User: The site is a surface of 7,8-dihydroneopterin aldolase where acidic side chains and arginines lie close together, beside a strand and an exposed loop. How does a helical minibinder rich in arginine fit such mixed chemistry?

The target sequence is MSTSNHVQNTQRKEKLNIRHVFIRELVLPALIGIHKHEKNGKQNIRVNLDMAVPEASASIKDRLSDVVCYENVVEKIRAIIDAGHINLVETLAENIAESILEDKRILEVKVRIEKLDIITDATSVGIEIIRKRLR

The starting binder, 71 residues long, is NYYRRRIRRAREQLNSFQASVRRLRRLLKSSGGKSRRRRARLSRKLRTYLRYVARAQQILRSLRRARRQNQ

Predicted starting complex, target first:
């Protein structure tokens, strides 16, 4: 019922609209993994990120400071990866989620990390986590 | 500084993708006796990396052009 949508928006003052800011198929070389051959060089990983952010009326202005900036998010991911070797994809995913949730506007983040090359017969292997801001 | 860092990152990405292409081509050459499903999966993975190579090359060309225009 598209005709009732505007009435719902003006009369449902207590409910927040949710915007999703996402990064899809960000492929980066990373020093990651516990096996000896993984410690000798970077391997390709693929990152998918989805962030749930409440919409506020102030965000209707056309300003970068009013929105979650996916470019800044990508730089945070790069910084975590570039900080040094990480043994587990689980650790990388947790570090990314923790860093992203430092922005108090973000209510929930879903992080998927895939190793593209370590299992030749698989398209990829990896992990996906969902982390929510409590309260 | 901005362009130099982005060009370095694009080059690193391109090198990594090209290494993956070379590895997959070697695996496909040695897989003549392997199952059709395995060869098909390796071929799809190769096509994916070839797309990544093409995009990385395009990005690198664009960054180098933009750097010259802003110097």
């Amino acid at each position: 019922m598209s005709t009732s949508n505007h009435v719902q928006n003006t009369q449902r003052k207590e409910k927040l609209n949710i915007r999703h800011v996402f990064i899809r198929e960000l492929v980066l070389p990373a020093l990651i993994g516990i096996h000896k051959h993984e410690k000798n060089g970077k391997q390709n990983i693929r990152v998918n990120l989805d962030m749930a952010v409440p919409e506020a009326s102030a965000s209707i202005k056309d300003r970068l400071s009013d929105v979650v900036c996916y470019e800044n998010v990508v730089e945070k991911i790069r910084a975590i990866i570039d900080a040094g070797h990480i043994n587990l994809v689980e650790t990388l995913a947790e570090n990314i989620a923790e860093s992203i949730l430092e922005d108090k506007r973000i209510l929930e983040v879903k992080v998927r990390i895939e190793k593209l090359d370590i299992i030749t017969d698989a398209t990829s292997v990896g992990i996906e986590i969902i982390r929510k801001r409590l309260r | 500084n901005y362009y130099r860092r982005r060009i370095r990152r694009a080059r690193e990405q391109l090198n990594s993708f090209q290494a993956s292409v070379r590895r997959l081509r070697r695996l496909l050459k040695s897989s003549g006796g392997k199952s059709r499903r395995r060869r098909a999966r390796l071929s799809r993975k190769l096509r994916t990396y070839l797309r990544y190579v093409a995009r990385a090359q395009q990005i690198l060309r664009s960054l180098r052009r933009a750097r010259r225009q802003n110097q």

Advisor: It has to pair charges and offer hydrogen bonds good enough to replace those made by water, while covering what nonpolar surface there is. Its first helix runs past the target's Glu75, Arg78, Val27 and Asn44, and its second meets the loop from Leu116 to Thr123. All structures and outcomes here are computed, and none has been checked by experiment. Each variant is compared with the template, the best design so far.

User: What happens on changing the binder's arginine 23 to tyrosine?

Advisor: The change is predicted to be neutral. Arg23, on the first helix, only grazes the target's Asp117 and Thr120, and tyrosine just brushes Thr120. There seems to be little to lose, and the template stays.

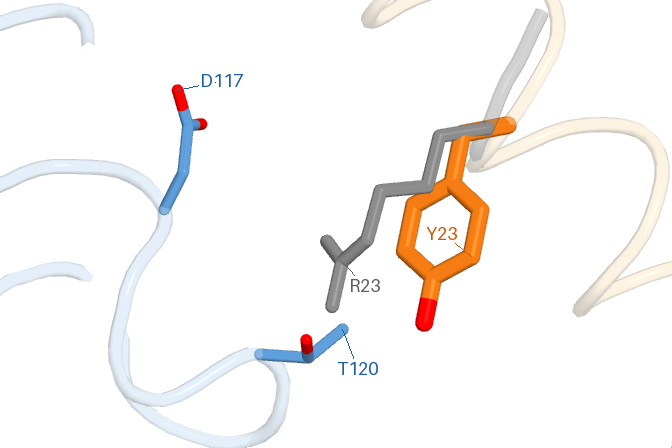
Arginine 23 to tyrosine near the target's Asp117 and Thr120, with the old side chain gray, the new one orange and target residues blue. Dashes in these pictures mark polar contacts in a single prediction; some don't hold up in repeat predictions, and the text doesn't count them.

User: And tyrosine 52 to glutamine, on the second helix?

Advisor: That variant is a poorer predicted binder. Tyr52 rests against the target's Val27 and hydrogen bonds to its Arg46. With glutamine, the binder has no reliable placement. Glutamine can form hydrogen bonds, so the missing ring and shorter reach may be what matter.

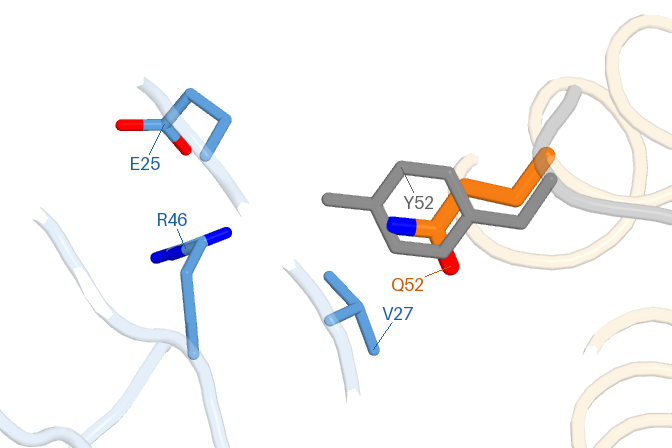
Tyrosine 52 to glutamine, with the target's Glu25, Val27 and Arg46.

User: What about leucine 42 to isoleucine?

Advisor: It is predicted to be neutral. Leu42, on the second helix, hardly reaches the target's Thr120, whereas isoleucine settles against it. The binder's Arg23 also gains a salt bridge to the target's Asp117, and its Tyr49 packs against that same aspartate. These additions bring no clear advantage, so leucine stays.

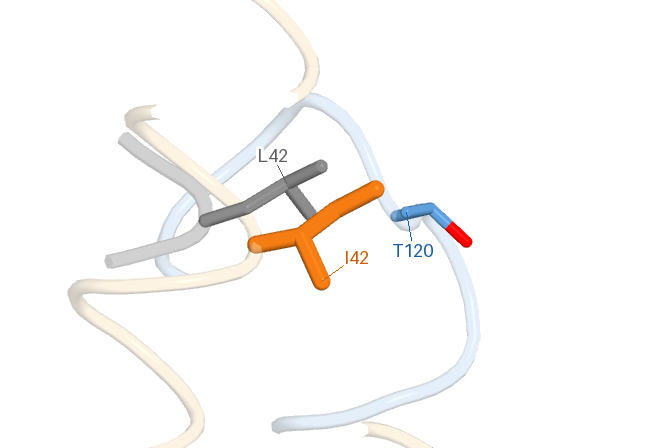
Leucine 42 to isoleucine beside the target's Thr120.

User: How does tyrosine 52 to alanine fare?

Advisor: The prediction is that it is deleterious. A methyl group can neither cover the target's Val27 as the ring does nor hydrogen bond to Arg46, and the modelled arrangement of the complex becomes uncertain.

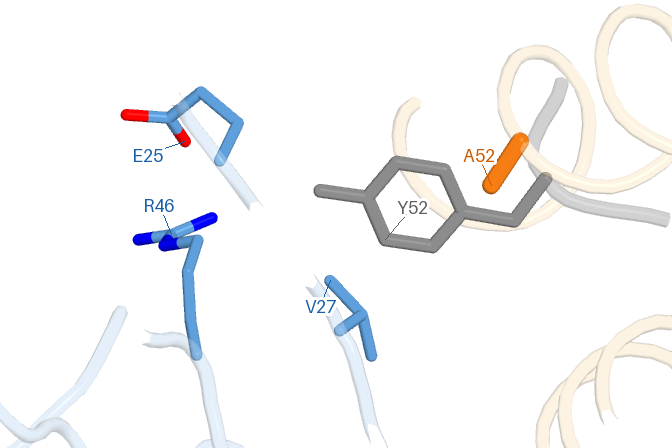
Tyrosine 52 to alanine, shown with the target's Glu25, Val27 and Arg46.

User: What does lysine 45 to methionine do?

Advisor: It makes a poorer predicted binder. From the second helix, Lys45 hydrogen bonds to the backbone of the target's Leu116, Ile119, Thr120 and Ala122, and lies against Thr123. Backbone carbonyl oxygens carry partial negative charge, which suits an ammonium group. Methionine has similar length but no such donor, which probably explains why no dependable binding position emerges.

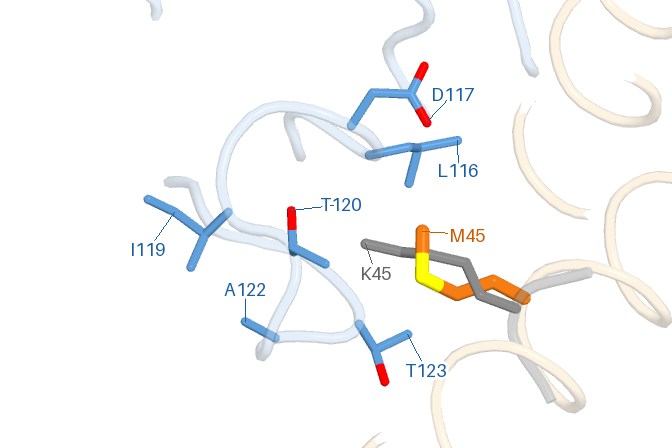
Lysine 45 to methionine at the target's Leu116, Asp117, Ile119, Thr120, Ala122 and Thr123.

User: On the first helix, what about serine 16 to tyrosine?

Advisor: This one is predicted to be neutral and is not kept. Serine hydrogen bonds to the target's Asn44, while tyrosine lies against the target's Pro29 and Lys42 instead. Elsewhere, the binder's Arg23 pairs with Asp117 and its Tyr52 hydrogen bonds to Glu25. The new contacts may roughly repay the lost bond.

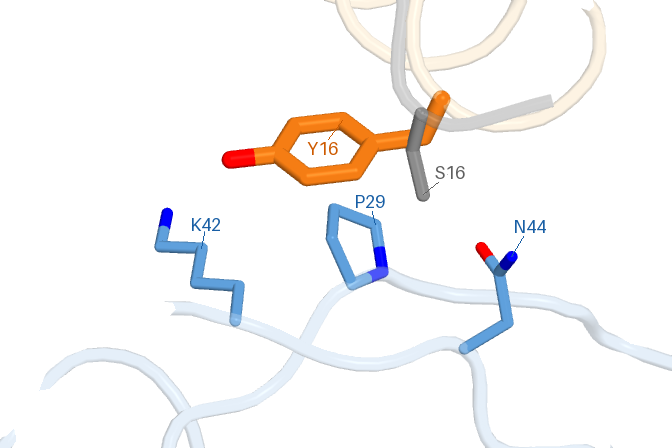
Serine 16 to tyrosine among the target's Pro29, Lys42 and Asn44.

User: And tyrosine 52 to lysine?

Advisor: Lysine is predicted to be deleterious, and the binder's placement is again unreliable. A flexible chain is probably a weak substitute for the ring on the target's Val27, and it would bring positive charge toward Arg46, the target residue to which tyrosine hydrogen bonds.

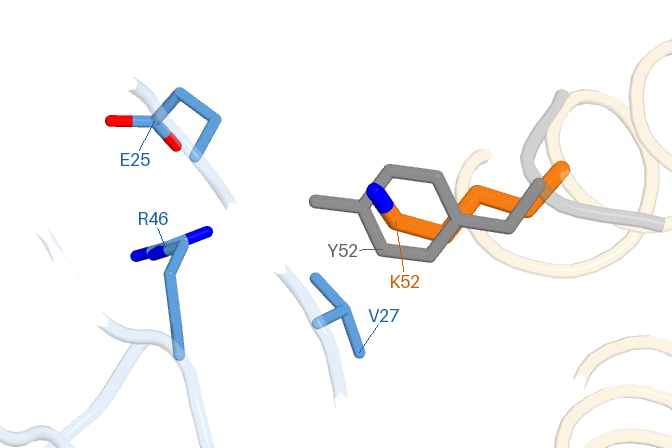
Tyrosine 52 to lysine near the target's Glu25, Val27 and Arg46.

User: What comes of lysine 45 to alanine?

Advisor: The result is a poorer predicted binder. Alanine gives up both the hydrogen bonds to the target's loop backbone and the chain that lies on Thr123, and no convincing complex is modelled. As with methionine, the absent ammonium group is a likely cause.

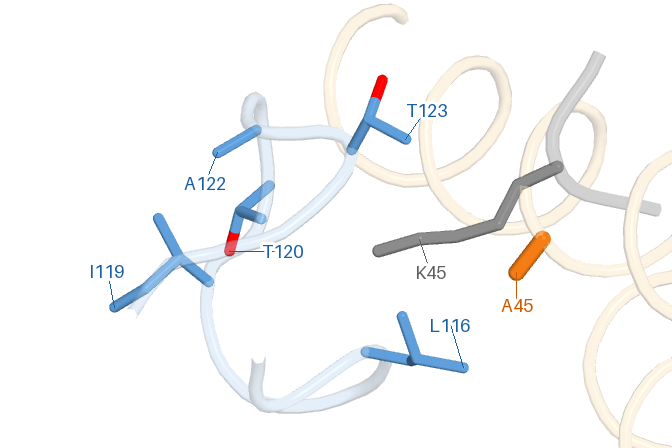
Lysine 45 to alanine, with the target's Leu116, Ile119, Thr120, Ala122 and Thr123.

User: One helical turn away, how about arginine 41 to tyrosine?

Advisor: That change is predicted to be deleterious. Arg41 leans on the target's Asp121 and hydrogen bonds to its backbone. The tyrosine variant has no trustworthy placement, so its contacts cannot be read. A broad, rigid ring may fit badly against this part of the loop.

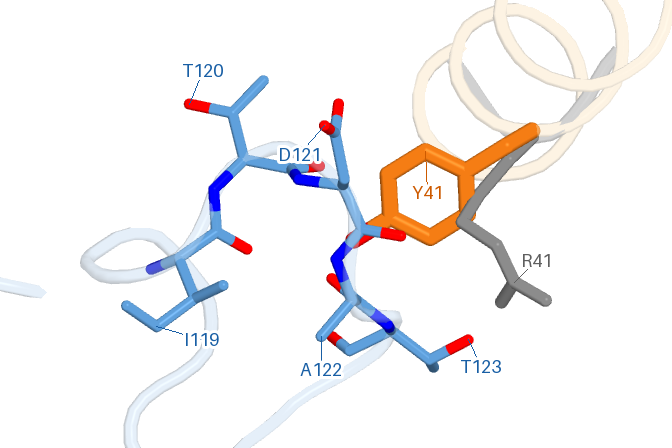
Arginine 41 to tyrosine, with the variant overlaid on the earlier design's pose, beside the target's Ile119 through Thr123.

User: What is the effect of arginine 9 to threonine?

Advisor: It gives a poorer predicted binder. Arg9, early in the first helix, forms a salt bridge with the target's Glu75 and packs against its Arg78, despite their like charges. Threonine removes that repulsion, but it is uncharged, short and less favorable in a helix. The docking becomes uncertain, suggesting that arginine contributes more than it costs.

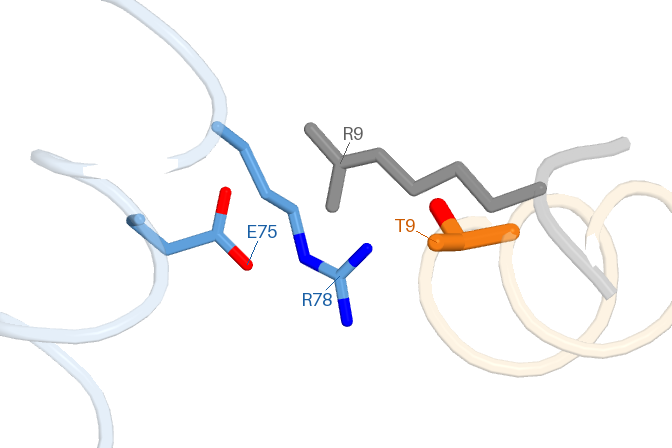
Arginine 9 to threonine opposite the target's Glu75 and Arg78.

User: And serine 16 to threonine?

Advisor: The predicted effect is neutral. Threonine keeps a hydroxyl, yet makes only glancing contact with the target's Pro29 and Asn44 in place of serine's hydrogen bond to Asn44. Together with the tyrosine result, this suggests that the bond is dispensable.

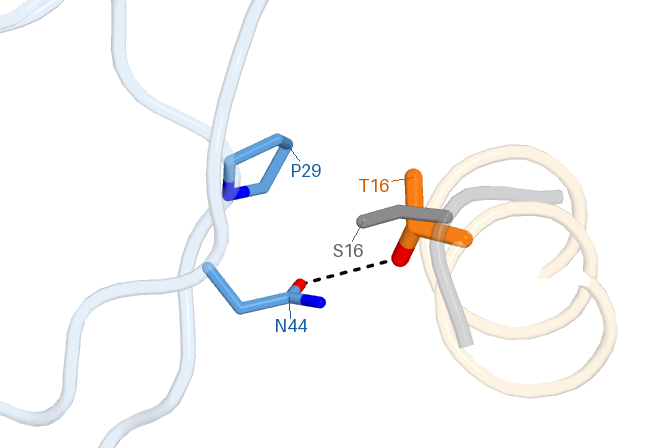
Serine 16 to threonine beside the target's Pro29 and Asn44.

User: How does arginine 23 to methionine compare?

Advisor: It is neither a better nor a poorer predicted binder. Arginine's faint contacts with the target's Asp117 and Thr120 disappear, and methionine finds no lasting partner. The template apparently does not depend on a charge here.

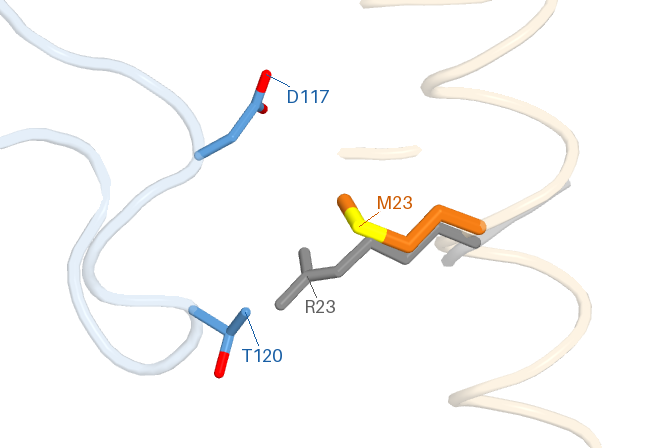
Arginine 23 to methionine, with the target's Asp117 and Thr120.

User: What about tyrosine 52 to asparagine?

Advisor: Asparagine is predicted to be deleterious, leaving the binder without a well-defined position. Its short amide is unlikely to cover the target's Val27 while reaching Arg46. Glutamine, alanine, lysine and asparagine all lack the ring and its distant hydroxyl, so these variants cannot say which feature matters more.

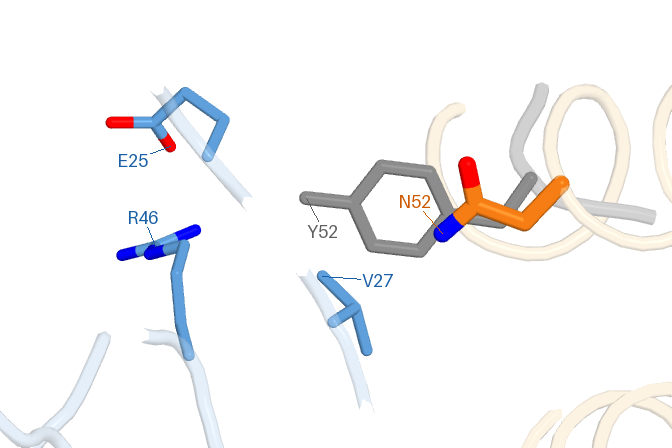
Tyrosine 52 to asparagine facing the target's Glu25, Val27 and Arg46.

User: And arginine 23 to lysine?

Advisor: That is predicted to be neutral. Lysine preserves the charge but makes no persistent contact, where arginine skims the target's Asp117 and Thr120. The starting design remains the template.

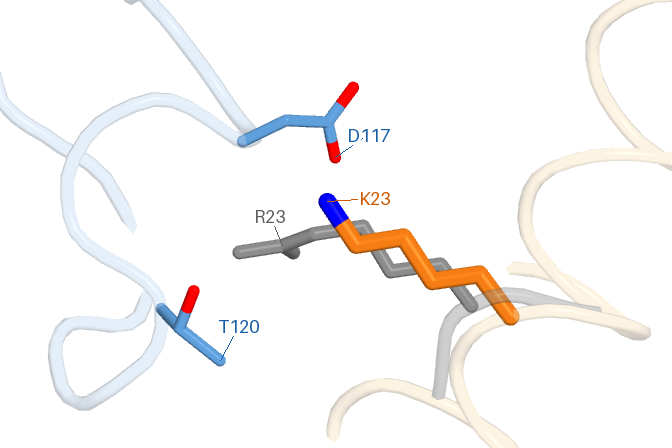
Arginine 23 to lysine near the target's Asp117 and Thr120.

User: What happens with arginine 41 to leucine?

Advisor: This variant is a better predicted binder and becomes the template. Leucine gives up the hydrogen bond to the target's Asp121 backbone, but packs against both Asp121 and Ala122. The binder's Arg23 now lies against Asp117 and forms a salt bridge with it, while its Lys45 loses the bond to Leu116. Since tyrosine is unfavorable here, the likely lesson is that a compact aliphatic side chain fits this loop better than a large ring.

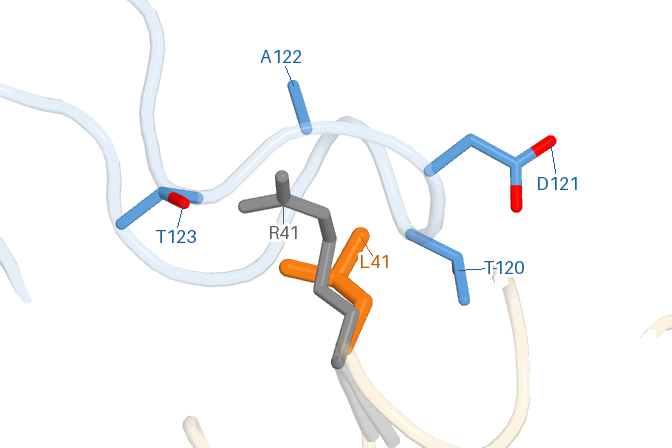
Arginine 41 to leucine against the target's Thr120, Asp121, Ala122 and Thr123.

User: With Leu41 in place, what does glutamine 58 to alanine do?

Advisor: It is predicted to be beneficial and is carried forward. Neither side chain has a lasting contact with the target, so local contacts do not explain it. Alanine favors helices and might steady the second one. Along that helix, Tyr49 gains packing on the target's Asp117, Arg51 forms a salt bridge with Glu25, and Arg55 hydrogen bonds to the Glu25 backbone. On the first helix, Arg23 loses its packing on Asp117.

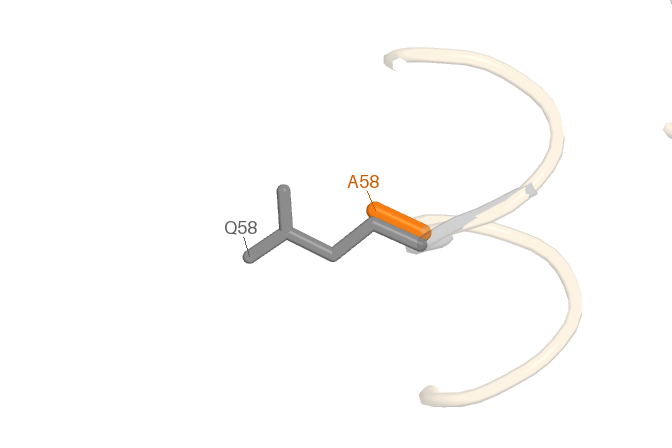
Glutamine 58 to alanine, with no target residue near enough to be drawn.

User: On that template, how does lysine 45 to isoleucine fare?

Advisor: It is a far poorer predicted binder. Here Lys45 hydrogen bonds to the backbone of the target's Ile119, Thr120 and Ala122 and rests on Thr123. Branched, nonpolar isoleucine offers those backbone groups no partner, and no credible placement is found. Methionine, alanine and isoleucine differ in shape, which points to the missing charged donor as their shared problem.

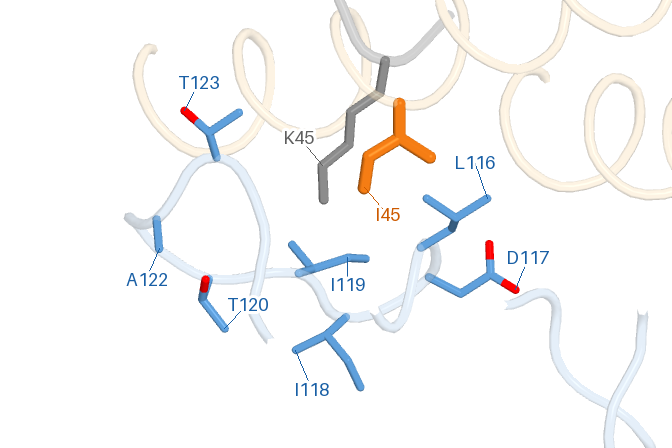
Lysine 45 to isoleucine beside the target's loop from Leu116 to Thr123.

User: What about glutamine 13 to aspartate?

Advisor: The change is predicted to be strongly beneficial, and it is kept. Gln13, on the first helix, hydrogen bonds to the backbone of the target's Val27. Aspartate trades that for a salt bridge with the target's Arg78. Salt bridges also appear from the binder's Arg5 to Glu75 and from its Arg9 to Asp82, and its Ser16 packs on Pro29. Plausibly, the new negative charge eases the repulsion between the binder's Arg9 and the target's Arg78, letting the helix engage the surrounding acids.

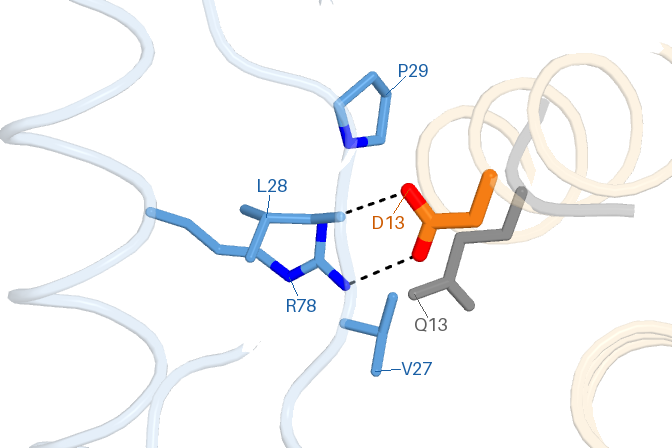
Glutamine 13 to aspartate, with the target's Val27, Leu28, Pro29 and Arg78.

User: Which design is best overall?

Advisor: The one combining arginine 41 to leucine, glutamine 58 to alanine and glutamine 13 to aspartate. It is a far better predicted binder than the start, and its interface is modelled with confidence.

Its sequence is NYYRRRIRRAREDLNSFQASVRRLRRLLKSSGGKSRRRRALLSRKLRTYLRYVARAQAILRSLRRARRQNQ

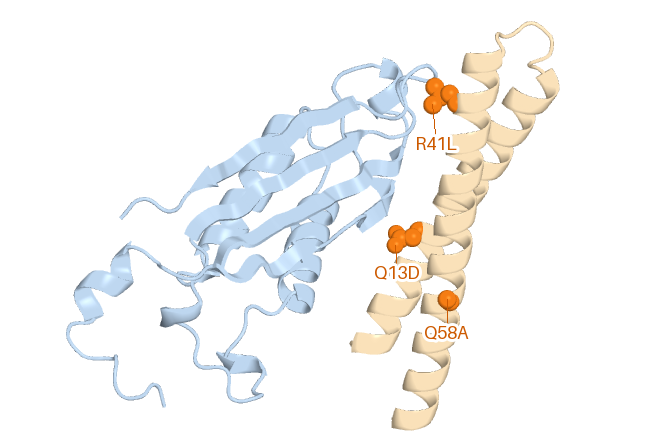
The whole final complex, with the target pale blue, the binder pale orange and the side chains that differ from the start as orange spheres.

User: So what does this target want from a binder?

Advisor: On the first helix, the predictions favor a matched pattern of charges: Arg9 reaching the target's Glu75 and Asp82, and Asp13 answering its Arg78. On the second, they favor Lys45 donating hydrogen bonds to the loop backbone, compact Leu41 against that loop, and Tyr52 covering the target's Val27 while bonding to Arg46 and Glu25. Alanine is preferred to glutamine at 58, away from the interface.

The binder's Arg5, Phe17, Ser20, Arg38, Tyr49, Arg51 and Arg55 also make modelled contacts, but no variant tests their importance. Positions 16, 23 and 42 tolerate the changes tried, and extra contacts there do not by themselves improve the prediction. The predictions argue against nonpolar residues at 45, small or flexible replacements for the tyrosine at 52, tyrosine at 41, and giving up the arginine at 9 for a short, uncharged side chain.